Researcher: The target is the bacterial RNA-binding protein KhpA: MKELVEVIAKSLVDCPEEVIVTETEDNDAIFVELKVAASDMGKVIGRQGRIAKAIRTVVKAASSKSEKKVVVDILQ

The starting binder is a nanobody, with both chains numbered sequentially: EVQLVESGGGLVQAGGSLRLSCAASGRTLSDFSVGWFRQAPGKERTFVARIRMIRGKTYYADSVKGRFTISRDNAKNTVYLQMNSLKPEDTAIYYCAAEGVVVSVPPGLYWGQGTQVTVSS

Modelled complex:
């Protein structure tokens, strides 16, 4: 899921070189953390959250068979 | 639908402290990340602090690390921002935001109305 989120985020932000995605996992959850440049944070989360929603929609589809909770956090 | 109500803002002298509260109703915050953002006059809204309710992981902007502490009370469905060592540059409207971060749960991004924090020198 890391690579998928990375490709999508880099295509949507102004500073693709600042995009960092990490994926971690514990017993009952998978955590995907997307870090973006502060200048891109407004685009990614924004008041409407359209980019964040798009990323989570894709991750939901890619993880549909997982029994663990999948968490997508967007950080700066 | 989540409704967020901020409280605890006010006027304080530099070096002082305030504690902001963000009370949520409608849904529990258990699948959310909840954060504080602030907007100074003529500036864009910027990140201050965030807590991911799953596992309680916290994140802070560099400008507030060591001075501000985000915390929660799950029984009251409330998130707090303890602001210590306040500076005039912390003056802003502080907004609470709750973002659904679990992909299998219905999405949502909810904002409160904001609470004014003014730090006088």
């Amino acid at each position: 899921m890391k690579e998928l989120v990375e490709v999508i985020a880099k295509s949507l932000v102004d500073c693709p070189e600042e995009v960092i995605v990490t994926e971690t996992e514990d017993n009952d959850a998978i955590f995907v953390e997307l870090k973006v440049a502060a200048s891109d944070m407004g685009k990614v989360i924004g008041r409407q959250g359209r980019i964040a929603k798009a990323i989570r929609t894709v991750v939901k589809a890619a993880s549909s068979k997982s029994e663990k909770k999948v968490v997508v956090d967007i950080l700066q | 639908e989540v409704q967020l109500v901020e409280s605890g803002g006010g006027l304080v002298q530099a070096g002082g402290s305030l504690r902001l509260s963000c009370a949520a109703s409608g849904r529990t915050l258990s699948d959310f990340s909840v954060g504080w953002f602030r907007q100074a006059p003529g500036k864009e809204r910027t990140f201050v602090a965030r807590i991911r309710m799953i596992r309680g992981k916290t994140y802070y902007a560099d400008s507030v690390k060591g001075r501000f502490t985000i915390s929660r009370d799950n029984a009251k469905n409330t998130v707090y921002l303890q602001m210590n060592s306040l500076k005039p540059e912390d003056t802003a409207i502080y907004y609470c935001a709750a973002e659904g971060v679990v992909v299998s749960v219905p999405p949502g991004l909810y904002w409160g109305q904001g609470t004014q924090v003014t730090v006088s020198s």

Modeller: All structures and outcomes here are computed predictions, and none has been confirmed by experiment.

Researcher: How does V103F, in the binder's CDR3, affect recognition of the target?

Modeller: Predicted recognition suffers badly. Val103 nestles between the target's helix residues Arg56, Val59 and Lys60 and its strand residues Val70 and Val72, and forms a backbone hydrogen bond with Val70. With phenylalanine, the complex has no reliable placement. The ring is probably too large for this recess.

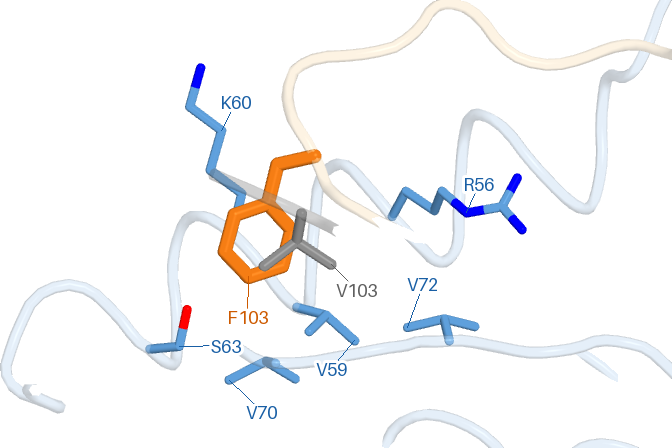
V103F beside target Arg56, Val59, Lys60, Val70 and Val72, with the old side chain gray, the new one orange and target residues blue. These views use one predicted model apiece and draw its polar contacts as dashes; the text goes by what most predictions agree on, which may be fewer bonds.

Researcher: With V101W, in the same loop, does the binder become less sticky?

Modeller: Yes, it is predicted to be far less sticky. Val101 rests against the target's Val71 and Asp73 while its backbone pairs with Val72. Tryptophan leaves the binding arrangement uncertain. Valine favors an extended backbone, and a bulky replacement may disturb this pairing of strands.

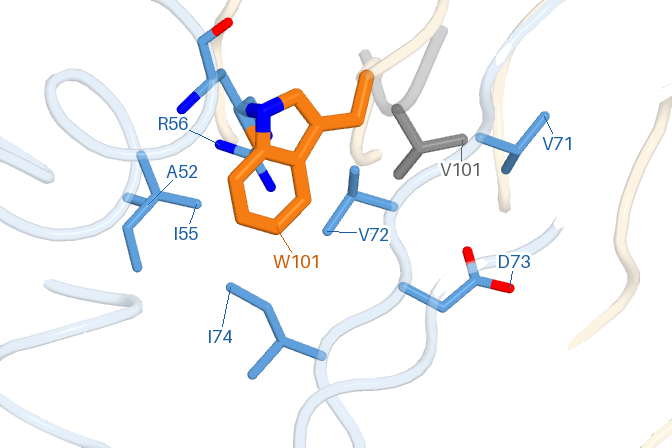
V101W with target Val71, Val72 and Asp73.

Researcher: Does the V103W variant hold the target more tightly?

Modeller: Seemingly not; its modelled grip loosens greatly. No dependable arrangement replaces valine's fit between the target's helix and strand. Both aromatics fare poorly here, suggesting that extra hydrophobic surface is no use without room for it.

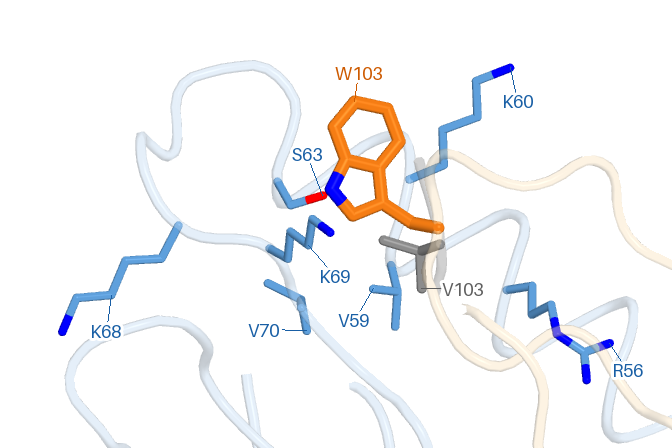
V103W with target Arg56, Val59, Lys60 and Val70.

Researcher: Is S104R, next along CDR3, worse at binding than the parent, our best design so far?

Modeller: No, they're predicted to be comparable. Ser104 has no consistent contact, whereas arginine hydrogen-bonds to the target's Ser63 side chain and the backbone of Ser63, Ser66 and Lys68. Those bonds may only repay the cost of shedding water and immobilizing a flexible side chain. The parent keeps serine.

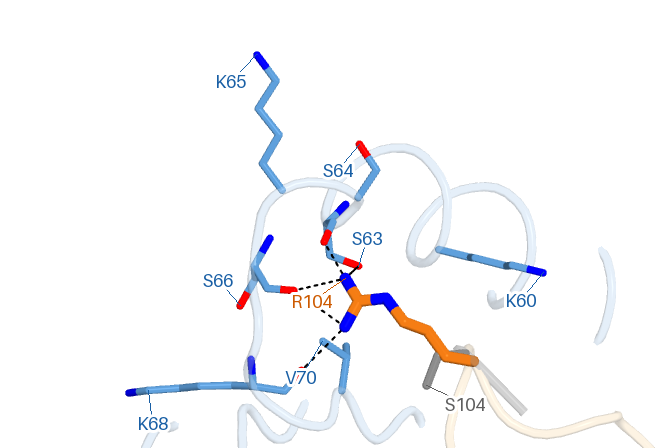
S104R with target Ser63, Ser66 and Lys68.

Researcher: What does G100I, also in CDR3, do to recognition?

Modeller: Predicted recognition improves, so this variant becomes the parent. Gly100 makes a backbone hydrogen bond to the target's Arg56, while isoleucine only grazes that residue, so the contacts don't explain the gain. A branched residue might steady the extended loop in place of flexible glycine.

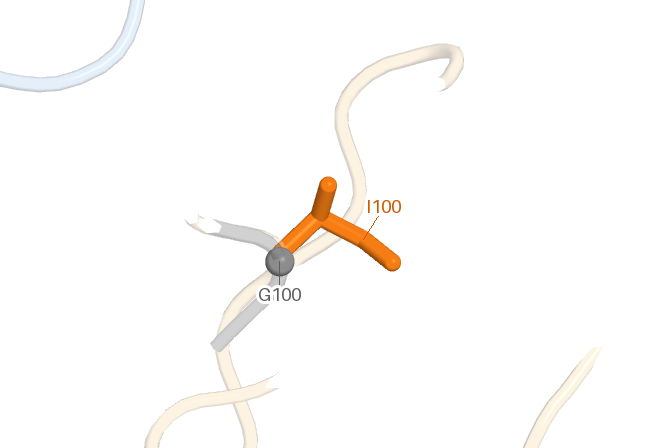
G100I, with no target residue close enough to be drawn.

Researcher: Does D31R, in CDR1, make the new parent less sticky?

Modeller: Yes, much less in the prediction. Asp31 forms a salt bridge with the target's Lys69, and with arginine the binder's position becomes uncertain. Reversing the charge presumably turns attraction into repulsion.

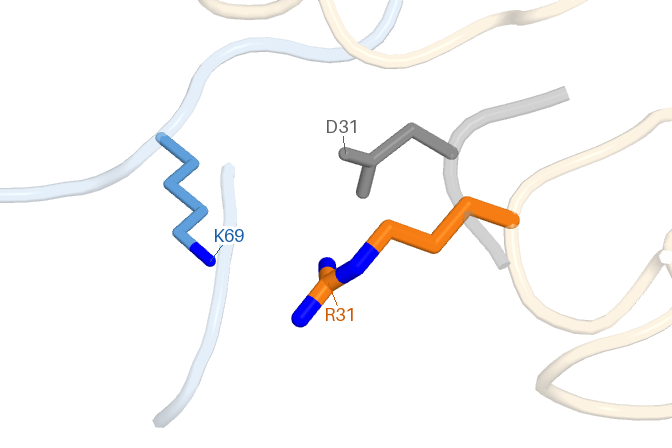
D31R with target Lys69.

Researcher: Does R52H, in CDR2, give a tighter hold?

Modeller: Seemingly not; the computed grip is far looser. Arg52 lies against the target's Phe31 and Asp73 and forms a salt bridge with Glu33. Histidine touches and hydrogen-bonds to Asp73 alone. Nearby, binder Arg55 trades target Asp26 for Glu33 and binder Arg50 gains a bond to target Ile74's backbone, but binder Ser33 and Phe47 lose their contacts. Shorter and mostly neutral, histidine seems unable to span this patch.

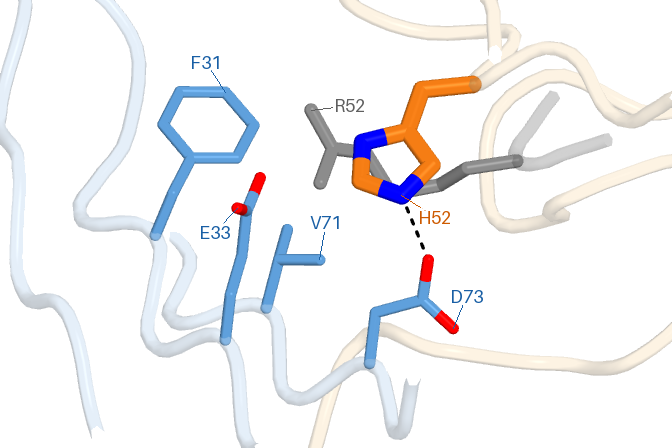
R52H with target Phe31, Glu33 and Asp73.

Researcher: Is S33H, in CDR1, a worse binder than the parent?

Modeller: Yes, it is predicted to be far worse. Ser33 hydrogen-bonds to the target's Asp73, which histidine merely brushes. Binder Arg50 also loses its salt bridge to that aspartate, so the larger ring probably disrupts a shared polar network.

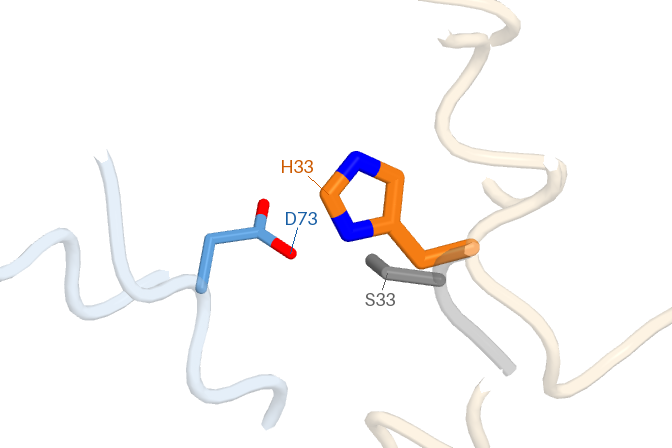
S33H with target Asp73.

Researcher: How does R52K affect recognition?

Modeller: Predicted recognition falls sharply. Lysine retains the positive charge, yet no trustworthy complex emerges to replace arginine's contacts with target Phe31, Glu33 and Asp73. Charge alone appears insufficient. Arginine's flat guanidinium group can lie against a ring while donating hydrogen bonds in several directions.

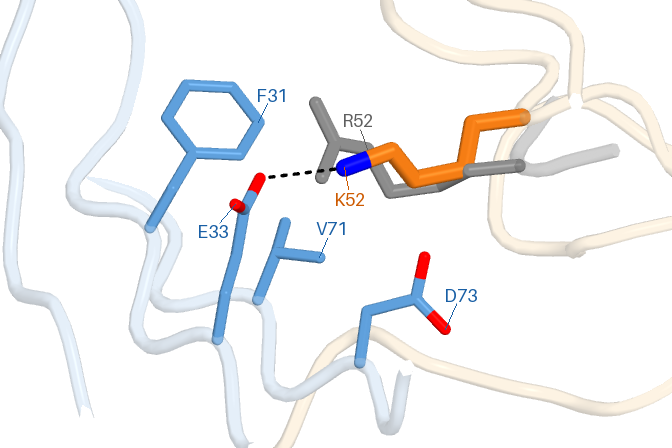
R52K with target Phe31, Glu33 and Asp73.

Researcher: And with R52Y, is the binder less sticky?

Modeller: Yes, far less, as modelled. Tyrosine touches the target's Asp73 but loses Phe31 and the Glu33 salt bridge. Binder Ser33 also lets go of target Asp73, and binder Arg55 of target Asp28. Together, the three replacements suggest that this site needs arginine's reach, shape and charge combined.

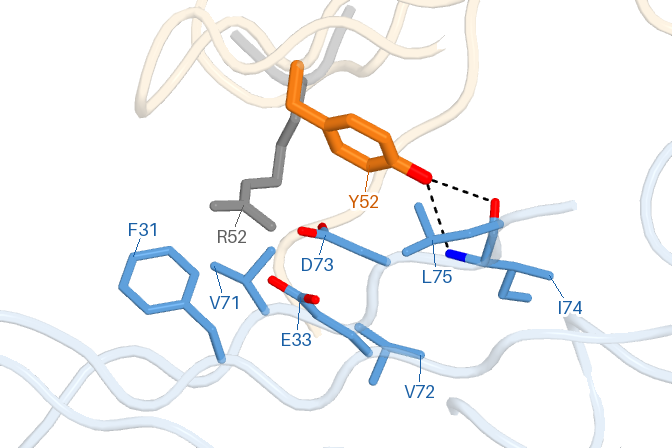
R52Y with target Phe31, Glu33 and Asp73.

Researcher: Does R50V, in CDR2, hold on more tightly?

Modeller: Seemingly not; the predicted hold weakens greatly. Arg50 forms a salt bridge with the target's Asp73 but sits near its like-charged Arg56. Valine removes both interactions and leaves no convincing placement. The attraction probably matters more than the repulsion.

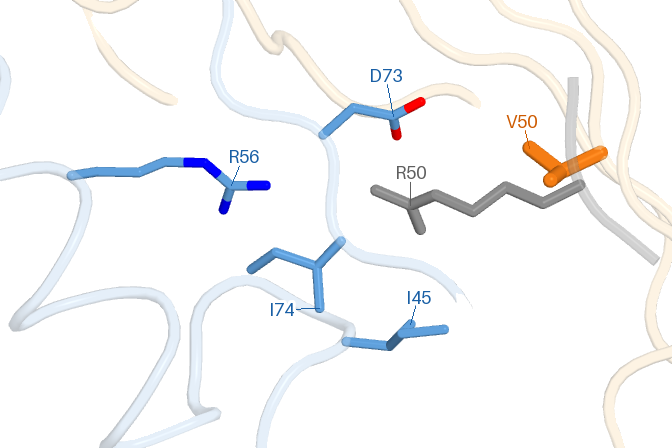
R50V with target Arg56 and Asp73.

Researcher: Is L109Y, late in CDR3, worse at binding than the parent?

Modeller: No, it is predicted to be better, and joins G100I in the parent. Leucine and tyrosine both just skim Ile45 on a target helix, so the contacts leave the gain unexplained. Tyrosine's polar tip may suit a partly exposed edge.

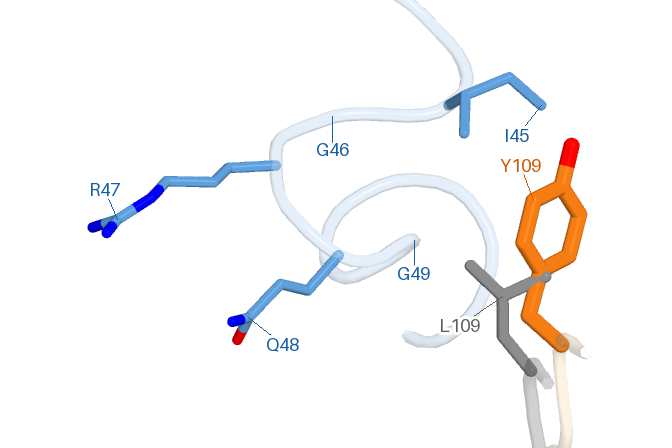
L109Y with target Ile45 and the neighboring Gly46, Arg47, Gln48 and Gly49.

Researcher: What is the effect of Y59F, in CDR2, on recognition?

Modeller: Predicted recognition suffers. Tyr59 leans against the target's Glu33 and Leu75 and hydrogen-bonds to Glu33. Phenylalanine keeps only Leu75. Binder Arg52 gains a salt bridge to target Asp73, and binder Tyr109 settles against target Ile45, but these apparently don't make up for the missing hydroxyl.

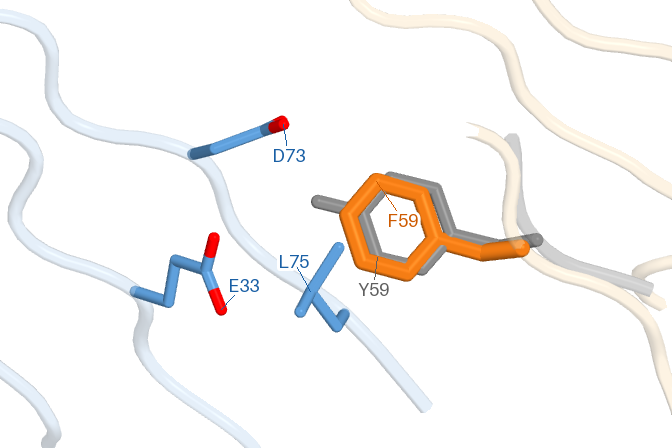
Y59F with target Glu33 and Leu75.

Researcher: Does R50Y make the binder less sticky?

Modeller: Yes, predicted stickiness drops steeply. Tyrosine cannot reproduce arginine's salt bridge with the target's Asp73, and the complex is again unresolved. With both a small and a large neutral residue faring poorly, the lost charge is a plausible common cause.

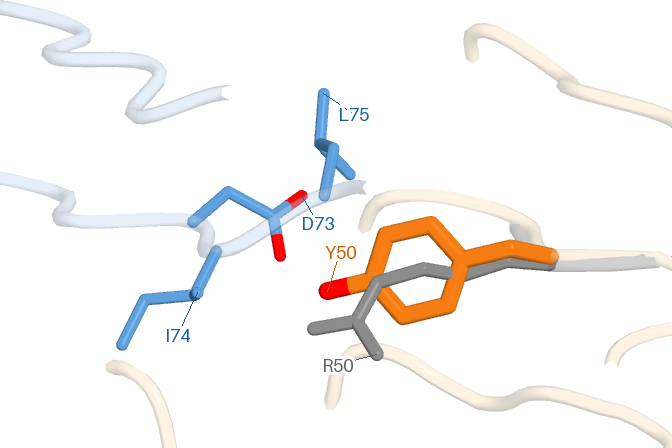
R50Y laid onto the parent's pose, with target Asp73, Ile74 and Leu75.

Researcher: Does the Y59T variant grip more tightly?

Modeller: Seemingly not; its computed grip is much weaker. Threonine has a hydroxyl but loses the target's Glu33 and scarcely reaches Leu75. Binder Arg52 gains a salt bridge to target Asp73 and binder Lys57 leans on target Glu33, while binder Val103 loses target Val59. The loss exceeds phenylalanine's, suggesting that tyrosine's ring both supplies contact and positions the hydroxyl.

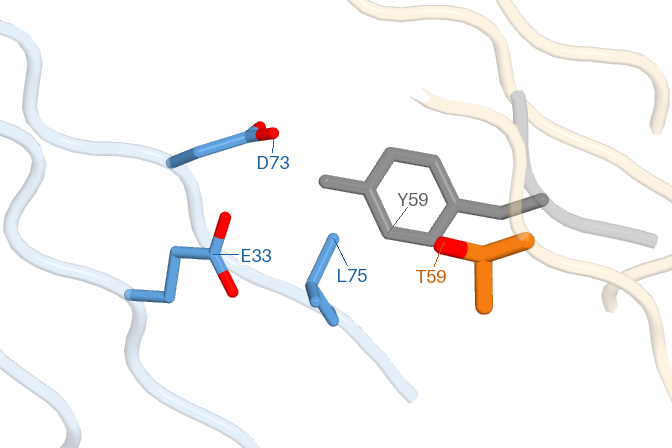
Y59T with target Glu33 and Leu75.

Researcher: Is I54H, in CDR2, worse at binding than the parent?

Modeller: Yes, far worse by prediction. Ile54 sits against the target's Phe31, whereas histidine only brushes Asp28. At target Asp73, binder Arg52 gains a salt bridge but binder Ser33 loses its hydrogen bond. A polar ring is probably a poor substitute for isoleucine's hydrophobic cover.

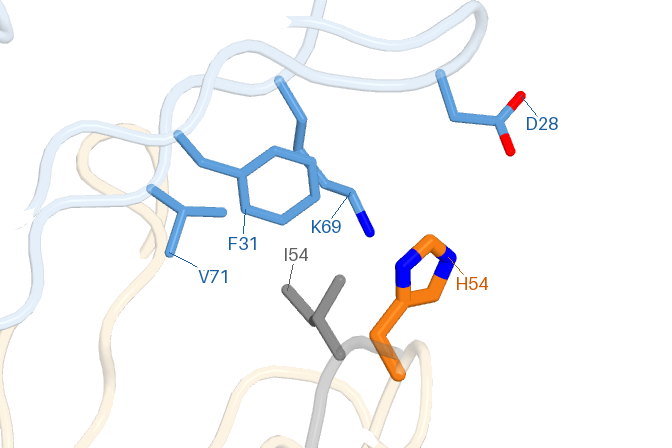
I54H with target Asp28 and Phe31.

Researcher: Which design is best overall?

Modeller: G100I/L109Y, which is predicted to bind far better than the start, with a confidently modelled interface. Its sequence is: EVQLVESGGGLVQAGGSLRLSCAASGRTLSDFSVGWFRQAPGKERTFVARIRMIRGKTYYADSVKGRFTISRDNAKNTVYLQMNSLKPEDTAIYYCAAEIVVVSVPPGYYWGQGTQVTVSS

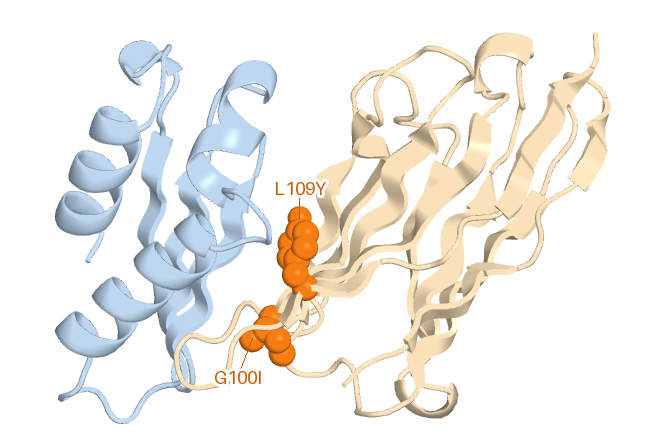
The final complex, with the target pale blue, the binder pale orange and the G100I/L109Y side chains as orange spheres.

Researcher: What does this target want from a binder?

Modeller: The predictions favor a CDR3 that pairs its backbone with the target's Val70 and Val72, using compact valines at binder positions 101 and 103. They also prefer isoleucine at 100 and tyrosine at 109, although direct contacts explain neither gain.

The target's acidic strand face favors binder Arg50 and a small Ser33 at Asp73, and binder Arg52 and Tyr59 at Glu33. Target Phe31 suits the hydrophobic binder Ile54, and target Lys69 the negative binder Asp31.

The predictions argue against aromatics at binder positions 101 and 103, histidine at 33 or 54, charge reversal at 31, and replacing Arg50, Arg52 or Tyr59, even with a close chemical relative. Extra hydrogen bonds, as at 104, need not improve predicted binding.